# Designing a 70-residue minibinder against a *Streptomyces* pectinesterase

The target is pectinesterase from *Streptomyces*; the sequence shown may be one domain of it.

Target sequence: MLAPNTDYRKKYGILITGSEIFTNGVPDNTMYLGRPWHNTADAWPQAVVRDTKIHTGITFAHPWTDMTPDYPWSWARLKGYHNTVVSCSQGLCASSAASVGANSPQLTDSEAADYTAQKYLAGTDGWNPVF

Starting binder: QRFASPEDFFNYLQDLARSLPEPVTFEVDVTGEAPRYRFRIRAERVAGDPDGSLVVRGARIEFYDRDAPQ

Here is the predicted structure of the unmutated complex.
Amino acid sequence: MLAPNTDYRKKYGILITGSEIFTNGVPDNTMYLGRPWHNTADAWPQAVVRDTKIHTGITFAHPWTDMTPDYPWSWARLKGYHNTVVSCSQGLCASSAASVGANSPQLTDSEAADYTAQKYLAGTDGWNPVF
Amino acid sequence: QRFASPEDFFNYLQDLARSLPEPVTFEVDVTGEAPRYRFRIRAERVAGDPDGSLVVRGARIEFYDRDAPQ
């Protein structure tokens, strides 16, 4: 889904927040959430997916995949935070907290305060778009 | 507008935001066909800035099996 191309000098790349990712008729655990774009040496991708409902076609326990064999996903800045897994069968849905672990890195609660919509878009002048 | 993958779409948005003189907010409603999946991305608010930061809030991102009805 995502291929962030964030420059190594930039703290912020892509934020997905308060969203829902649906996987209609997609077999469970067959789609990655993203991989780090690295077609240039200056790319050090950054992405956060947070507070988001993720349906089971996404590989939510292993959401990130390598760009190439020479650029593994773990070298990039790819994190989740407080995501929910949604499993649906015949129109009935249940939800649970997303699995976390070494293959699904999470922001800490302290870090998450720095990865908000306002923080991503605050310039040196403190710009705050209404969302 | 149609995209060959959701990856191409998000890359396009980052590059678009970098090309503009100031931060922008816009709506997104796009579709496309990846090799295995059809997709639709809808968001009422997407914001990007000239530093290449991109925020997608409250989006509905939908993937469909290519062989399934919509």

Every structure and binding outcome described here was computed by a predictive model, and none was measured in a laboratory.

## 1. F10W, Q14M, R45M, I61F

F10W, Q14M, R45M and I61F, made together in the starting design, which served as the first baseline: predicted effect unfavorable for binding. On the binder's helix, F10 had packed against the target's M1, L2 and I16. W10 touched L2, A3, I14 and I16, and its side chain hydrogen-bonded to M1's backbone. Q14, one turn along, lost its side-chain hydrogen bond to the backbone of the target's N5 when it became methionine, though it still packed on I14. On strand 4, M45 gave up R45's contact with F131. On strand 6, F61 kept the backbone pairing with E20 and F22 and added I16. A likely contributor is Q14M, since methionine's side chain cannot replace glutamine's hydrogen bond. None of the edits was kept.

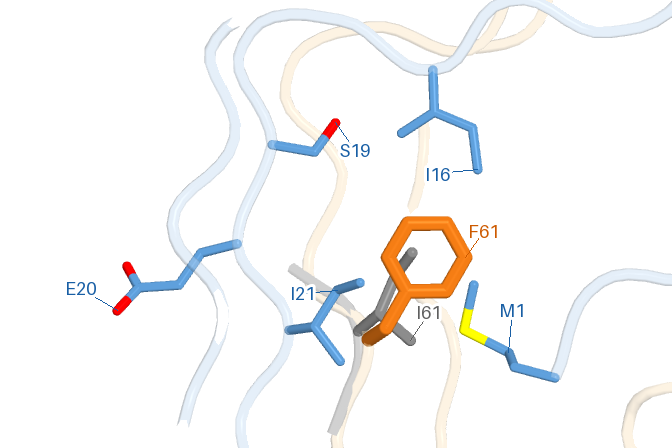
Close-up of the I61F edit, with the old side chain in gray, the new one in orange and the target's M1, I16, S19, E20 and I21 in blue. Dashes in these pictures mark polar contacts in a single prediction; the text counts only contacts that most of the models share.

## 2. R36D, S53R, R57T, F63I

The variant with R36D, S53R, R57T and F63I was built from the same baseline. Toward the target, it was predicted to be the stronger binder. R36 sits in a loop and touched nothing before or after. On strand 5, S53 had packed on the target's Y120; R53 reached Y12 and G13 and hydrogen-bonded through its side chain to Y120's backbone. T57 kept the contact with T17 but lost F131. On strand 6, I63 held the backbone pairing with F22 and N24, exchanging side-chain contacts with M1 and I21 for one with T23. The binder's E7 also gained contact with R35 and a hydrogen bond to W37. Arginine's longer, polar side chain plausibly helped at 53, but the edits were not separated. All four became part of the new baseline.

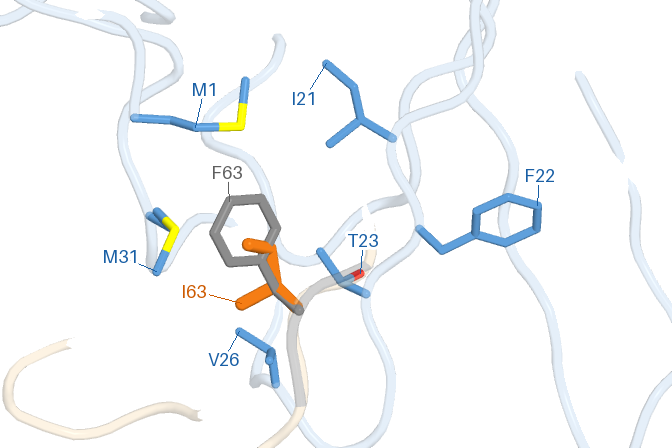
Close-up of the F63I edit beside the target's M1, I21, F22, T23, V26 and M31.

## 3. P6L, N11L, Q14E, I61L

When P6L, N11L, Q14E and I61L were introduced, the complex with the target was predicted to be much weaker. Three of these positions lie on the helix. P6 had packed on the target's M1, a contact that nearly vanished with leucine. N11 had hydrogen-bonded to N5 and packed on W37; L11 had only a faint contact with A3. Q14 had hydrogen-bonded to the backbones of A3 and N5, and E14 kept only its packing on I14. On strand 6, L61 retained its backbone pairing and I21 but lost M1. The binder's E7 and R18 also lost polar contacts. Leucine cannot form the side-chain hydrogen bond that N11 made, which may be part of the loss. The baseline stayed as it was.

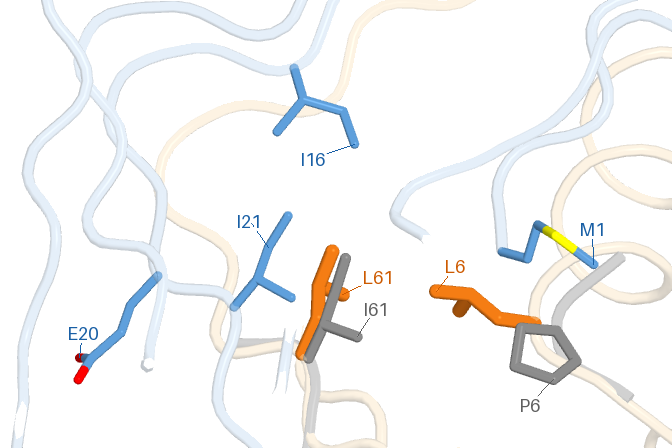
Close-up of the I61L and P6L edits with the target's M1, I16, E20 and I21.

## 4. E7H, L54A, R60T, I61V

Here's the takeaway for E7H, L54A, R60T and I61V: binding was predicted to deteriorate badly. In the baseline, E7 on the helix formed a salt bridge with the target's R35, hydrogen-bonded to W37 and packed around M1 and A3. L54 on strand 5 packed on I14 and paired through its backbone with G13 and L15. On strand 6, R60 packed on F22, while I61 touched M1 and I21. The model could not place this variant reliably, so there are no new contacts to compare. Histidine lacks glutamate's full negative charge, which may have cost the link to R35. The edits were dropped.

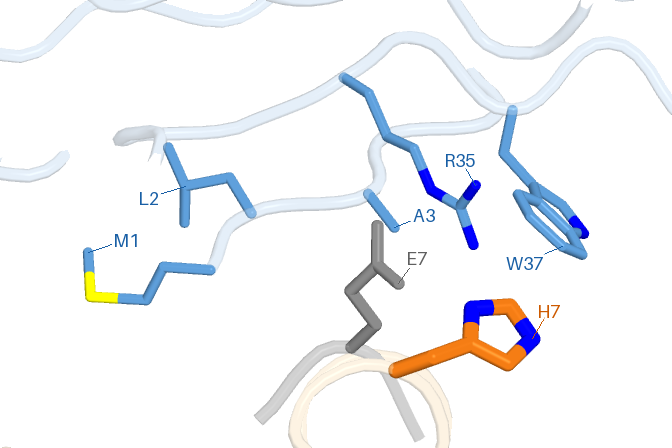
Close-up of the E7H edit near the target's M1, L2, A3, R35 and W37.

## 5. E7M, R45W, G48F, G58S

Affinity after E7M, R45W, G48F and G58S was predicted to stand far below that of the baseline. M7 kept its backbone pairing with the target's M1 and its packing on M1 and A3, but lost both R35 and W37. On strand 4, position 45 went from a marginal contact with V130 to an equally marginal one with P129, and position 48 touched nothing either way. In the loop after strand 5, S58 preserved the backbone bond to T17 but not the one to S19. The binder's R60 gained a salt bridge with E20, while N11 lost both N5 and W37. Methionine has no charge to pair with R35, a probable weakness here. The baseline did not change.

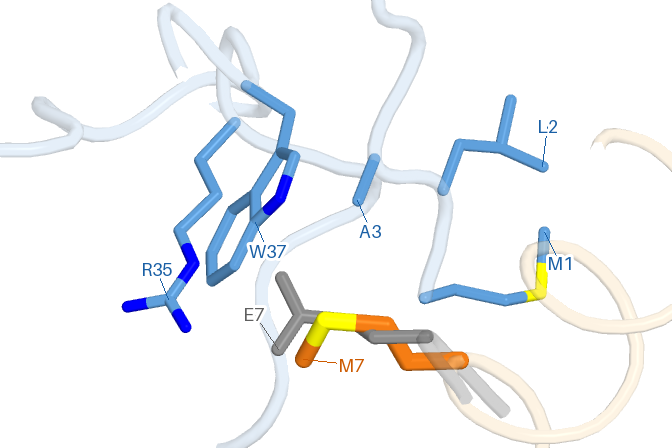
Close-up of the E7M edit near the target's M1, L2, A3, R35 and W37.

## 6. Q14R, D15E, R60Y, I63M

Q14R, D15E, R60Y and I63M, taken together: predicted effect strongly unfavorable for binding. On the helix, R14 still hydrogen-bonded to the backbone of the target's A3 and packed on P4, but lost the bond to N5's backbone and the contact with I14. Its neighbor E15 lost D15's faint touch on N5. On strand 6, Y60 packed on F22 just as R60 had, and M63 kept its backbone pairing while trading T23 for M1. Elsewhere, the binder's N11 let go of N5 and W37. Arginine's charge may suit the space beside I14 poorly, though that alone hardly accounts for so large a drop. No edit was carried forward.

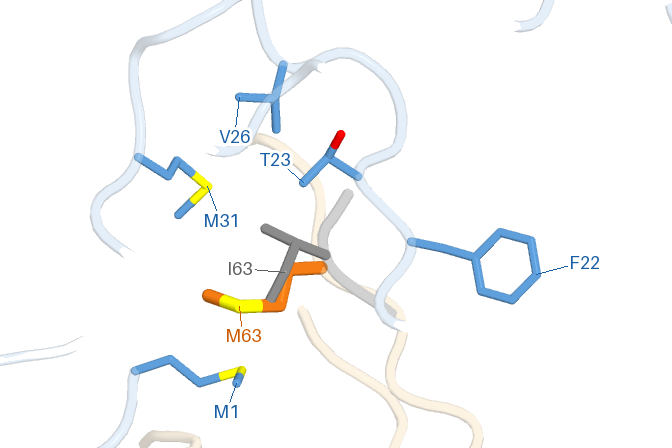
Close-up of the I63M edit with the target's M1, F22, T23, V26 and M31.

## 7. E7I, V24P, G48A, R53I

The variant carrying E7I, V24P, G48A and R53I was built from the unchanged baseline. Toward the target, it was predicted to be by far the weaker binder. I7 packed on the target's M1, L2 and A3 but lost the salt bridge with R35 and the hydrogen bond to W37. On strand 5, I53 packed on Y12 and Y120 without R53's hydrogen bond to Y120's backbone. Positions 24 and 48, on strands 1 and 4, had no target contact in either design. The binder's N11 also lost its contacts with N5 and W37. Isoleucine's side chain can form neither salt bridges nor hydrogen bonds, so two polar anchors went at once, a plausible reason for the result. The variant was set aside.

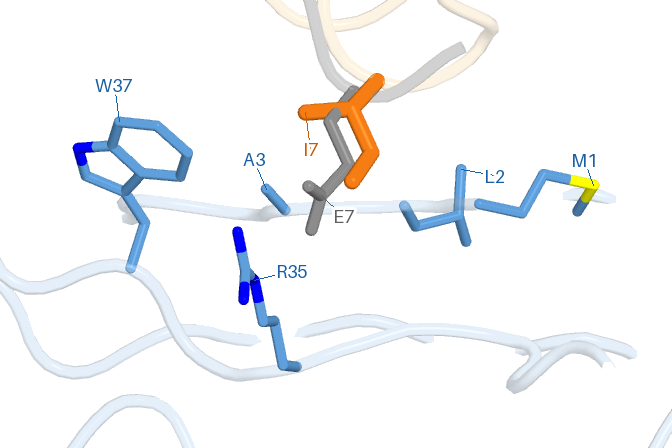
Close-up of the E7I edit near the target's M1, L2, A3, R35 and W37.

## 8. A47L, A59W, I61V, I63V

When A47L, A59W, I61V and I63V were introduced, the complex with the target was predicted to be weaker. L47 on strand 4 still packed on the target's L121. In the loop before strand 6, W59 kept A59's backbone bonds to S19 and E20 and added packing on L2, I16 and I21. V61 matched I61's contacts, while V63 lost T23 and kept M31. Away from the edits, the binder's Q14 lost I14 and T57 lost T17. Tryptophan's bulk may have disturbed these neighbors, so that its own new contacts came at a price. The baseline was retained.

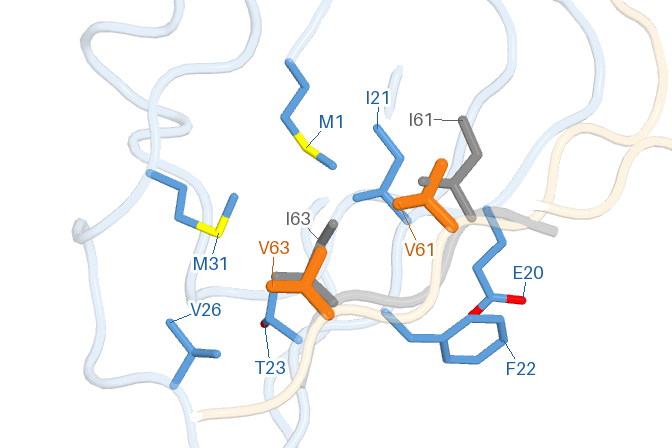
Close-up of the I63V and I61V edits with the target's M1, E20, I21, F22, T23, V26 and M31.

## 9. R18N, L54W, G58Q, I61Y

Here's the takeaway for R18N, L54W, G58Q and I61Y: binding was predicted to deteriorate severely. In the baseline, R18 near the end of the helix hydrogen-bonded to the target's N5. L54 packed on I14, G58 formed backbone bonds with T17 and S19, and I61 nestled against M1 and I21. No reliable placement emerged for the variant, so the fate of each contact is unknown. Tryptophan and tyrosine are much larger than the leucine and isoleucine they replaced, and crowding is one possible cause. All four edits were discarded.

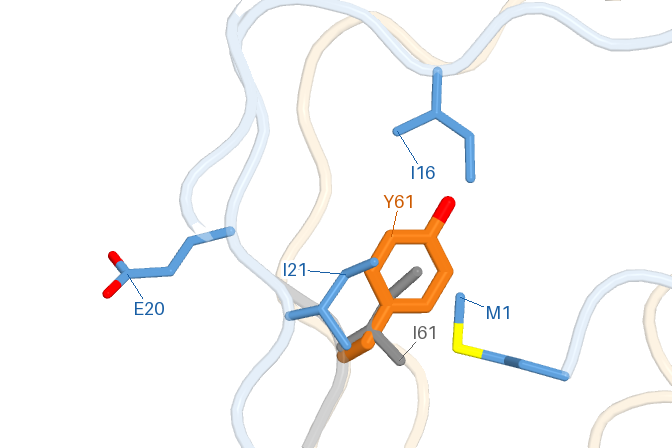
Close-up of the I61Y edit with the target's M1, I16, E20 and I21.

## 10. F10L, T57V, I63F, D65P

Affinity after F10L, T57V, I63F and D65P was predicted to stand below that of the baseline. On the helix, L10 held on to the target's L2 but lost M1 and I16. On strand 5, V57 kept T17 and added F131. F63 brought back packing on M1 and I21 while keeping T23, M31 and the backbone pairing. At the end of strand 6, P65 packed on G25 and V26 but lost D65's backbone pairing with N24. The binder's E7 also lost its hydrogen bond to W37. Proline's ring limits backbone pairing, which fits the loss at 65. The baseline stood.

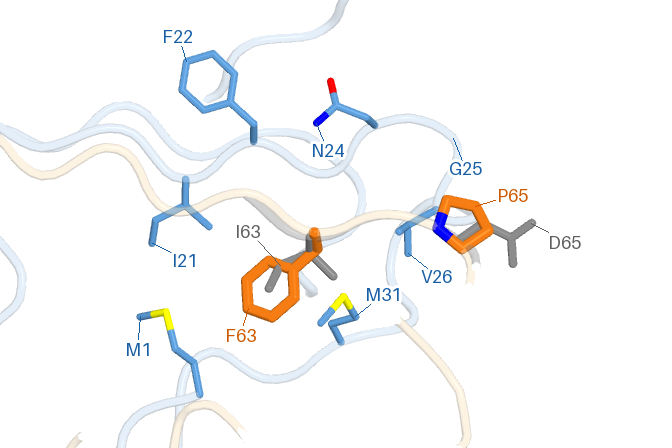
Close-up of the I63F and D65P edits with the target's M1, I21, F22, N24, G25, V26 and M31.

## 11. N11A, P23R, A34S, V56I

N11A, P23R, A34S and V56I, made together: predicted effect favorable for binding. A11 on the helix gave up the hydrogen bond to the target's N5 but still packed on W37. In the loop after the helix, P23 had packed on W127; R23 instead packed on L121 and hydrogen-bonded through its side chain to L121's backbone. S34 on strand 2 touched nothing, like A34 before it. I56 on strand 5 kept V56's packing on I16 and backbone pairing with L15 and T17. The binder's R60 gained a salt bridge with E20, while E7 lost its packing on M1 and A3. Arginine offers a polar side chain that proline lacks, a plausible benefit, though no edit was tested alone. All four were carried into the new baseline.

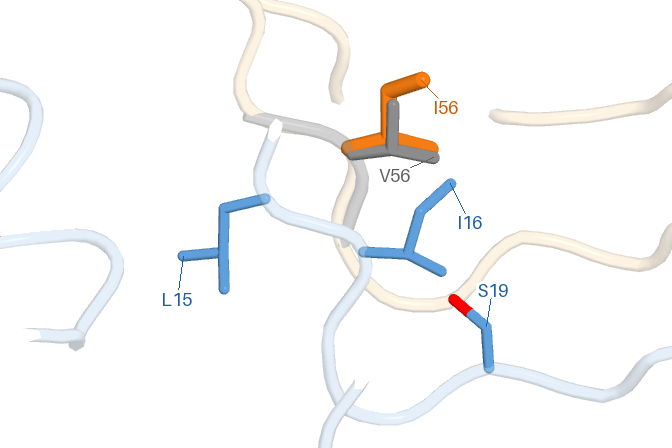
Close-up of the V56I edit with the target's L15, I16 and S19.

## 12. R18D, R53W, V55W, E62L

The variant with R18D, R53W, V55W and E62L was built from the updated baseline. Toward the target, it was predicted to be much the weaker binder. D18 lost R18's side-chain hydrogen bond to the backbone of the target's N5. On strand 5, W53 kept its bond to Y120's backbone and spread over G13, L121 and W127 as well. W55 gained V130 but lost Y120. L62 on strand 6 packed on F22 as E62 had. The binder's Q14 lost its bond to A3 and its packing on I14. Aspartate is shorter than arginine and oppositely charged, which may explain the loss at 18; the broader aromatic contact evidently did not compensate. The baseline was unchanged.

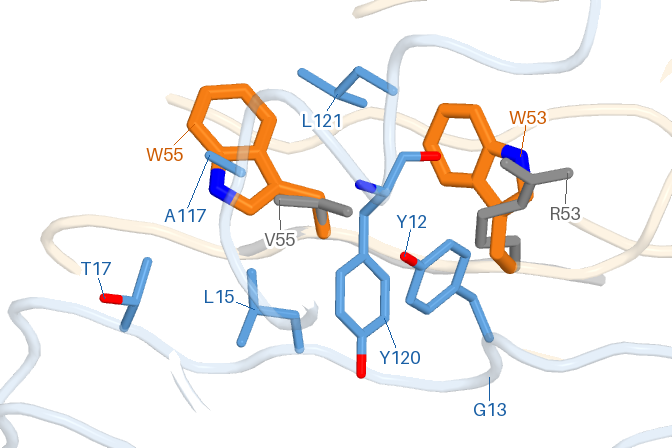
Close-up of the V55W and R53W edits with the target's Y12, G13, L15, T17, A117, Y120 and L121.

## 13. R23H, T57A, I63L, D65Q

When R23H, T57A, I63L and D65Q were introduced, the complex with the target was predicted to be weaker. H23 packed on the target's W127, losing both the hydrogen bond to L121's backbone and the packing on L121. On strand 5, A57 exchanged T17 for F131. On strand 6, L63 kept M31 and added T23, while Q65 kept its pairing with N24 and added V26. The binder's E7 lost its hydrogen bond to W37, and R60 lost its salt bridge with E20. Histidine is shorter than arginine and may not reach L121's backbone. The edits went no further.

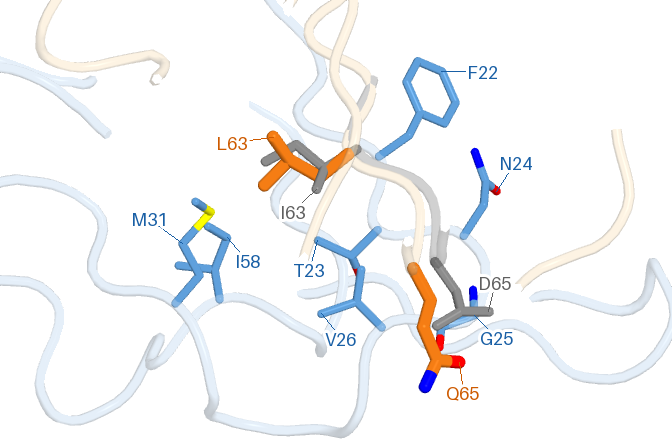
Close-up of the I63L and D65Q edits with the target's F22, T23, N24, G25, V26, M31 and I58.

## 14. V46M, L54Y, T57H, A59T

Here's the takeaway for V46M, L54Y, T57H and A59T: binding was predicted to deteriorate sharply. Yet the edited positions kept their contacts. M46 on strand 4 touched nothing, as before. Y54 still packed on the target's I14 and paired with G13 and L15, H57 still packed on T17, and T59 kept its backbone bonds to S19 and E20. The changes lay on the helix, where the binder's P6 lost M1, E7 lost its backbone pairing with M1, and Q14 lost its bond to A3. The contacts do not show why the edits would cause this. The baseline was kept.

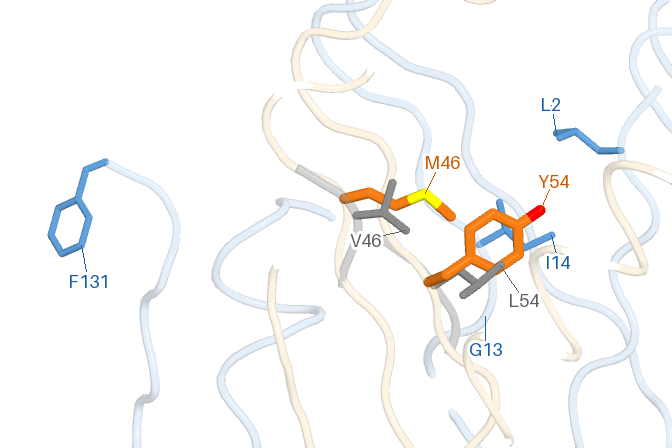
Close-up of the L54Y and V46M edits with the target's L2, G13, I14 and F131.

## 15. Q14T, R45I, V55E, A59F

Affinity after Q14T, R45I, V55E and A59F was predicted to stand far below that of the baseline. T14 kept the hydrogen bond to the backbone of the target's A3 but lost the one to N5's backbone, along with I14. Position 45 had no steady contact before or after. On strand 5, E55 still touched Y120 and L121 but lost L15 and A117. F59 added M1, I16 and S19 to A59's backbone bonds. The binder's R23 and A47 both lost their packing on L121. Glutamate's charge is a poor match for a mostly nonpolar patch, a likely handicap at 55. Nothing was carried forward.

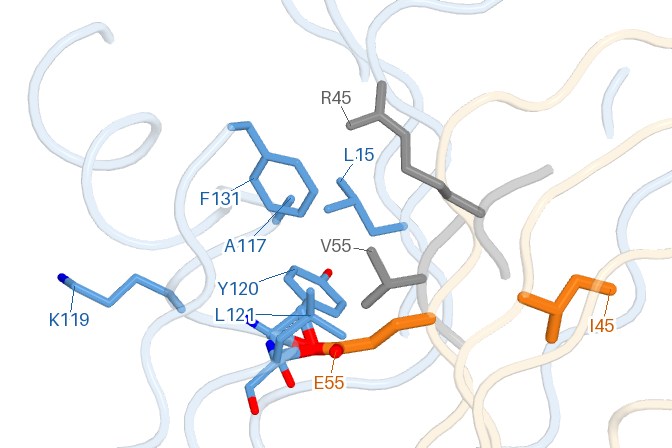
Close-up of the V55E and R45I edits with the target's L15, A117, K119, Y120, L121 and F131.

## 16. E7D, R23M, F26M, E62Q

E7D, R23M, F26M and E62Q, made together: predicted effect unfavorable for binding. D7 kept the salt bridge with the target's R35 and the backbone pairing with M1, and its side chain bonded to M1's backbone, but it lost W37. M23 still packed on L121 without R23's hydrogen bond. M26 on strand 1 touched nothing, like F26, and Q62 packed on F22 just as E62 had. The binder's R60 lost its salt bridge with E20. Aspartate carries glutamate's charge on a shorter side chain, which may be why W37 fell out of reach. The baseline held.

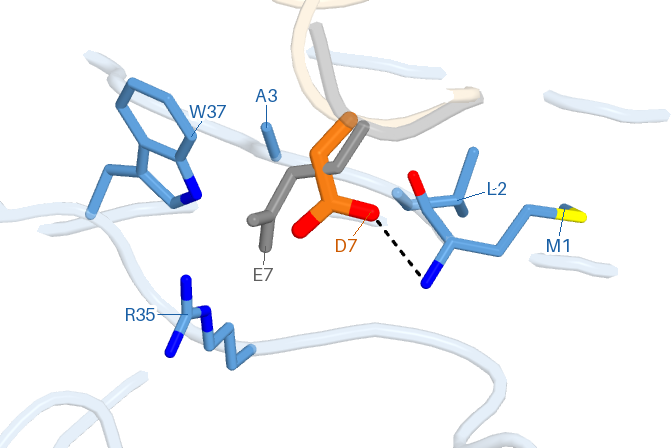
Close-up of the E7D edit near the target's M1, L2, A3, R35 and W37.

## 17. R18K, L54F, E62H, I63M

The variant with R18K, L54F, E62H and I63M was built from the same baseline. Toward the target, it was predicted to be far the weaker binder. K18 had only a trace of contact with the target's N5, where R18 had bonded to its backbone. F54 kept I14 and its backbone pairing, H62 kept F22, and M63 added T23 to M31. The binder's Q14 lost its bond to A3 and its packing on I14, and R60 lost its salt bridge with E20. Lysine shares arginine's positive charge but has a smaller hydrogen-bonding group, so charge alone may not be enough at 18. The edits were dropped.

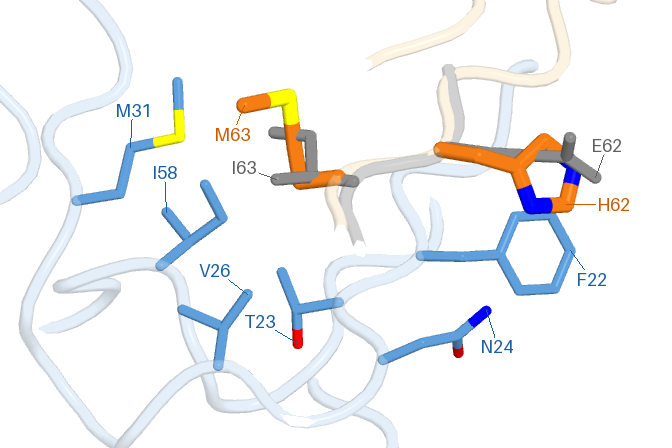
Close-up of the I63M and E62H edits with the target's F22, T23, N24, V26, M31 and I58.

## 18. E7A, F10D, R23F, Y64N

When E7A, F10D, R23F and Y64N were introduced, the complex with the target was predicted to be far weaker. A7 kept only a slight contact with the target's W37, losing the salt bridge with R35 and the pairing with M1. D10 lost M1 and L2, with only a glancing touch on A3. F23 made no steady contact. On strand 6, N64 hydrogen-bonded to N24 but gave up Y64's packing on F22. The binder's Q14 also lost both its hydrogen bonds. Alanine has no charge to offer R35, one likely reason among several. The baseline remained in place.

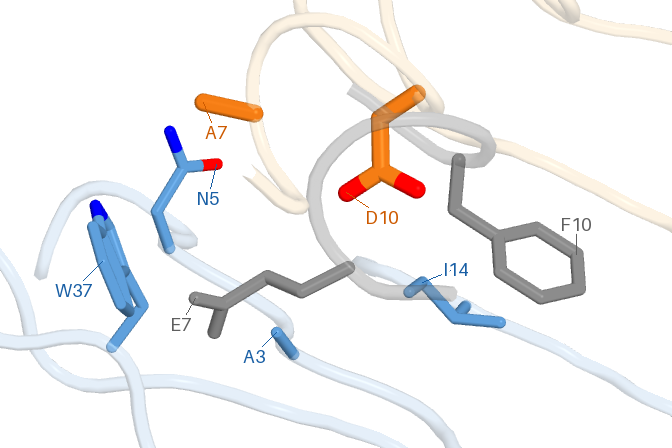
Close-up of the E7A and F10D edits, with the old binder laid onto the new pose, and the target's A3, N5, I14 and W37.

## What this target wants from a binder

The best design overall was the baseline set by the eleventh variant. It combined R36D, S53R, R57T and F63I with N11A, P23R, A34S and V56I, and was predicted to bind far better than the starting design.

Final binder: QRFASPEDFFAYLQDLARSLPERVTFEVDVTGESPDYRFRIRAERVAGDPDGRLVITGARIEIYDRDAPQ

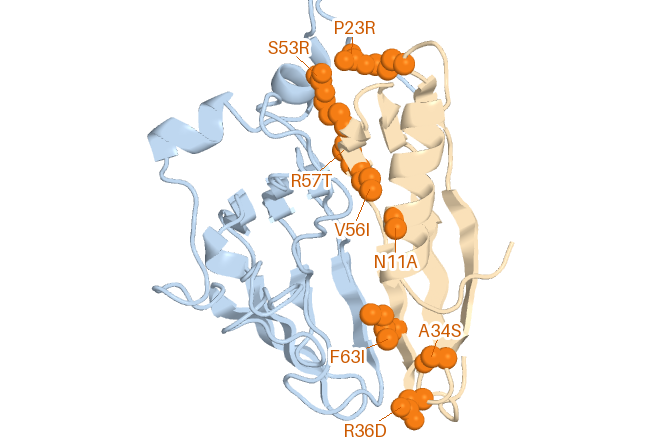
The whole final complex, with the target in pale blue, the binder in pale orange and the side chains that differ from the start as orange spheres.

Edits always came in fours, so these lessons are what the predictions favor, not isolated effects.

On the helix, they favor glutamate at 7, facing the target's R35 and W37. Five replacements all accompanied weaker predicted binding; aspartate, which kept the charge, came with a smaller drop than the others. Glutamine at 14 was also best left alone: all four substitutes lost the bond to N5's backbone. Arginine at 18 outdid asparagine, aspartate and lysine, and phenylalanine at 10 outdid tryptophan, leucine and aspartate.

Arginine was favored at 23 and 53, where it can bond to the backbones of L121 and Y120. Still, W53 kept that bond in a much weaker variant, so the bond alone is no guarantee.

Strands 5 and 6 pair with the target's backbone from G13 to N24. There the predictions favor compact, nonpolar side chains: leucine at 54, valine at 55, and isoleucine at 61 and 63. Larger, smaller or differently shaped substitutes at these positions never came with an improvement, even when contacts survived.

What to avoid, then, is removing the helix's polar anchors, placing charge at 55 or proline at 65, and adding aromatic bulk merely to gain contacts. W55, W59 and F59 all touched new target residues, yet each belonged to a variant predicted to bind less well.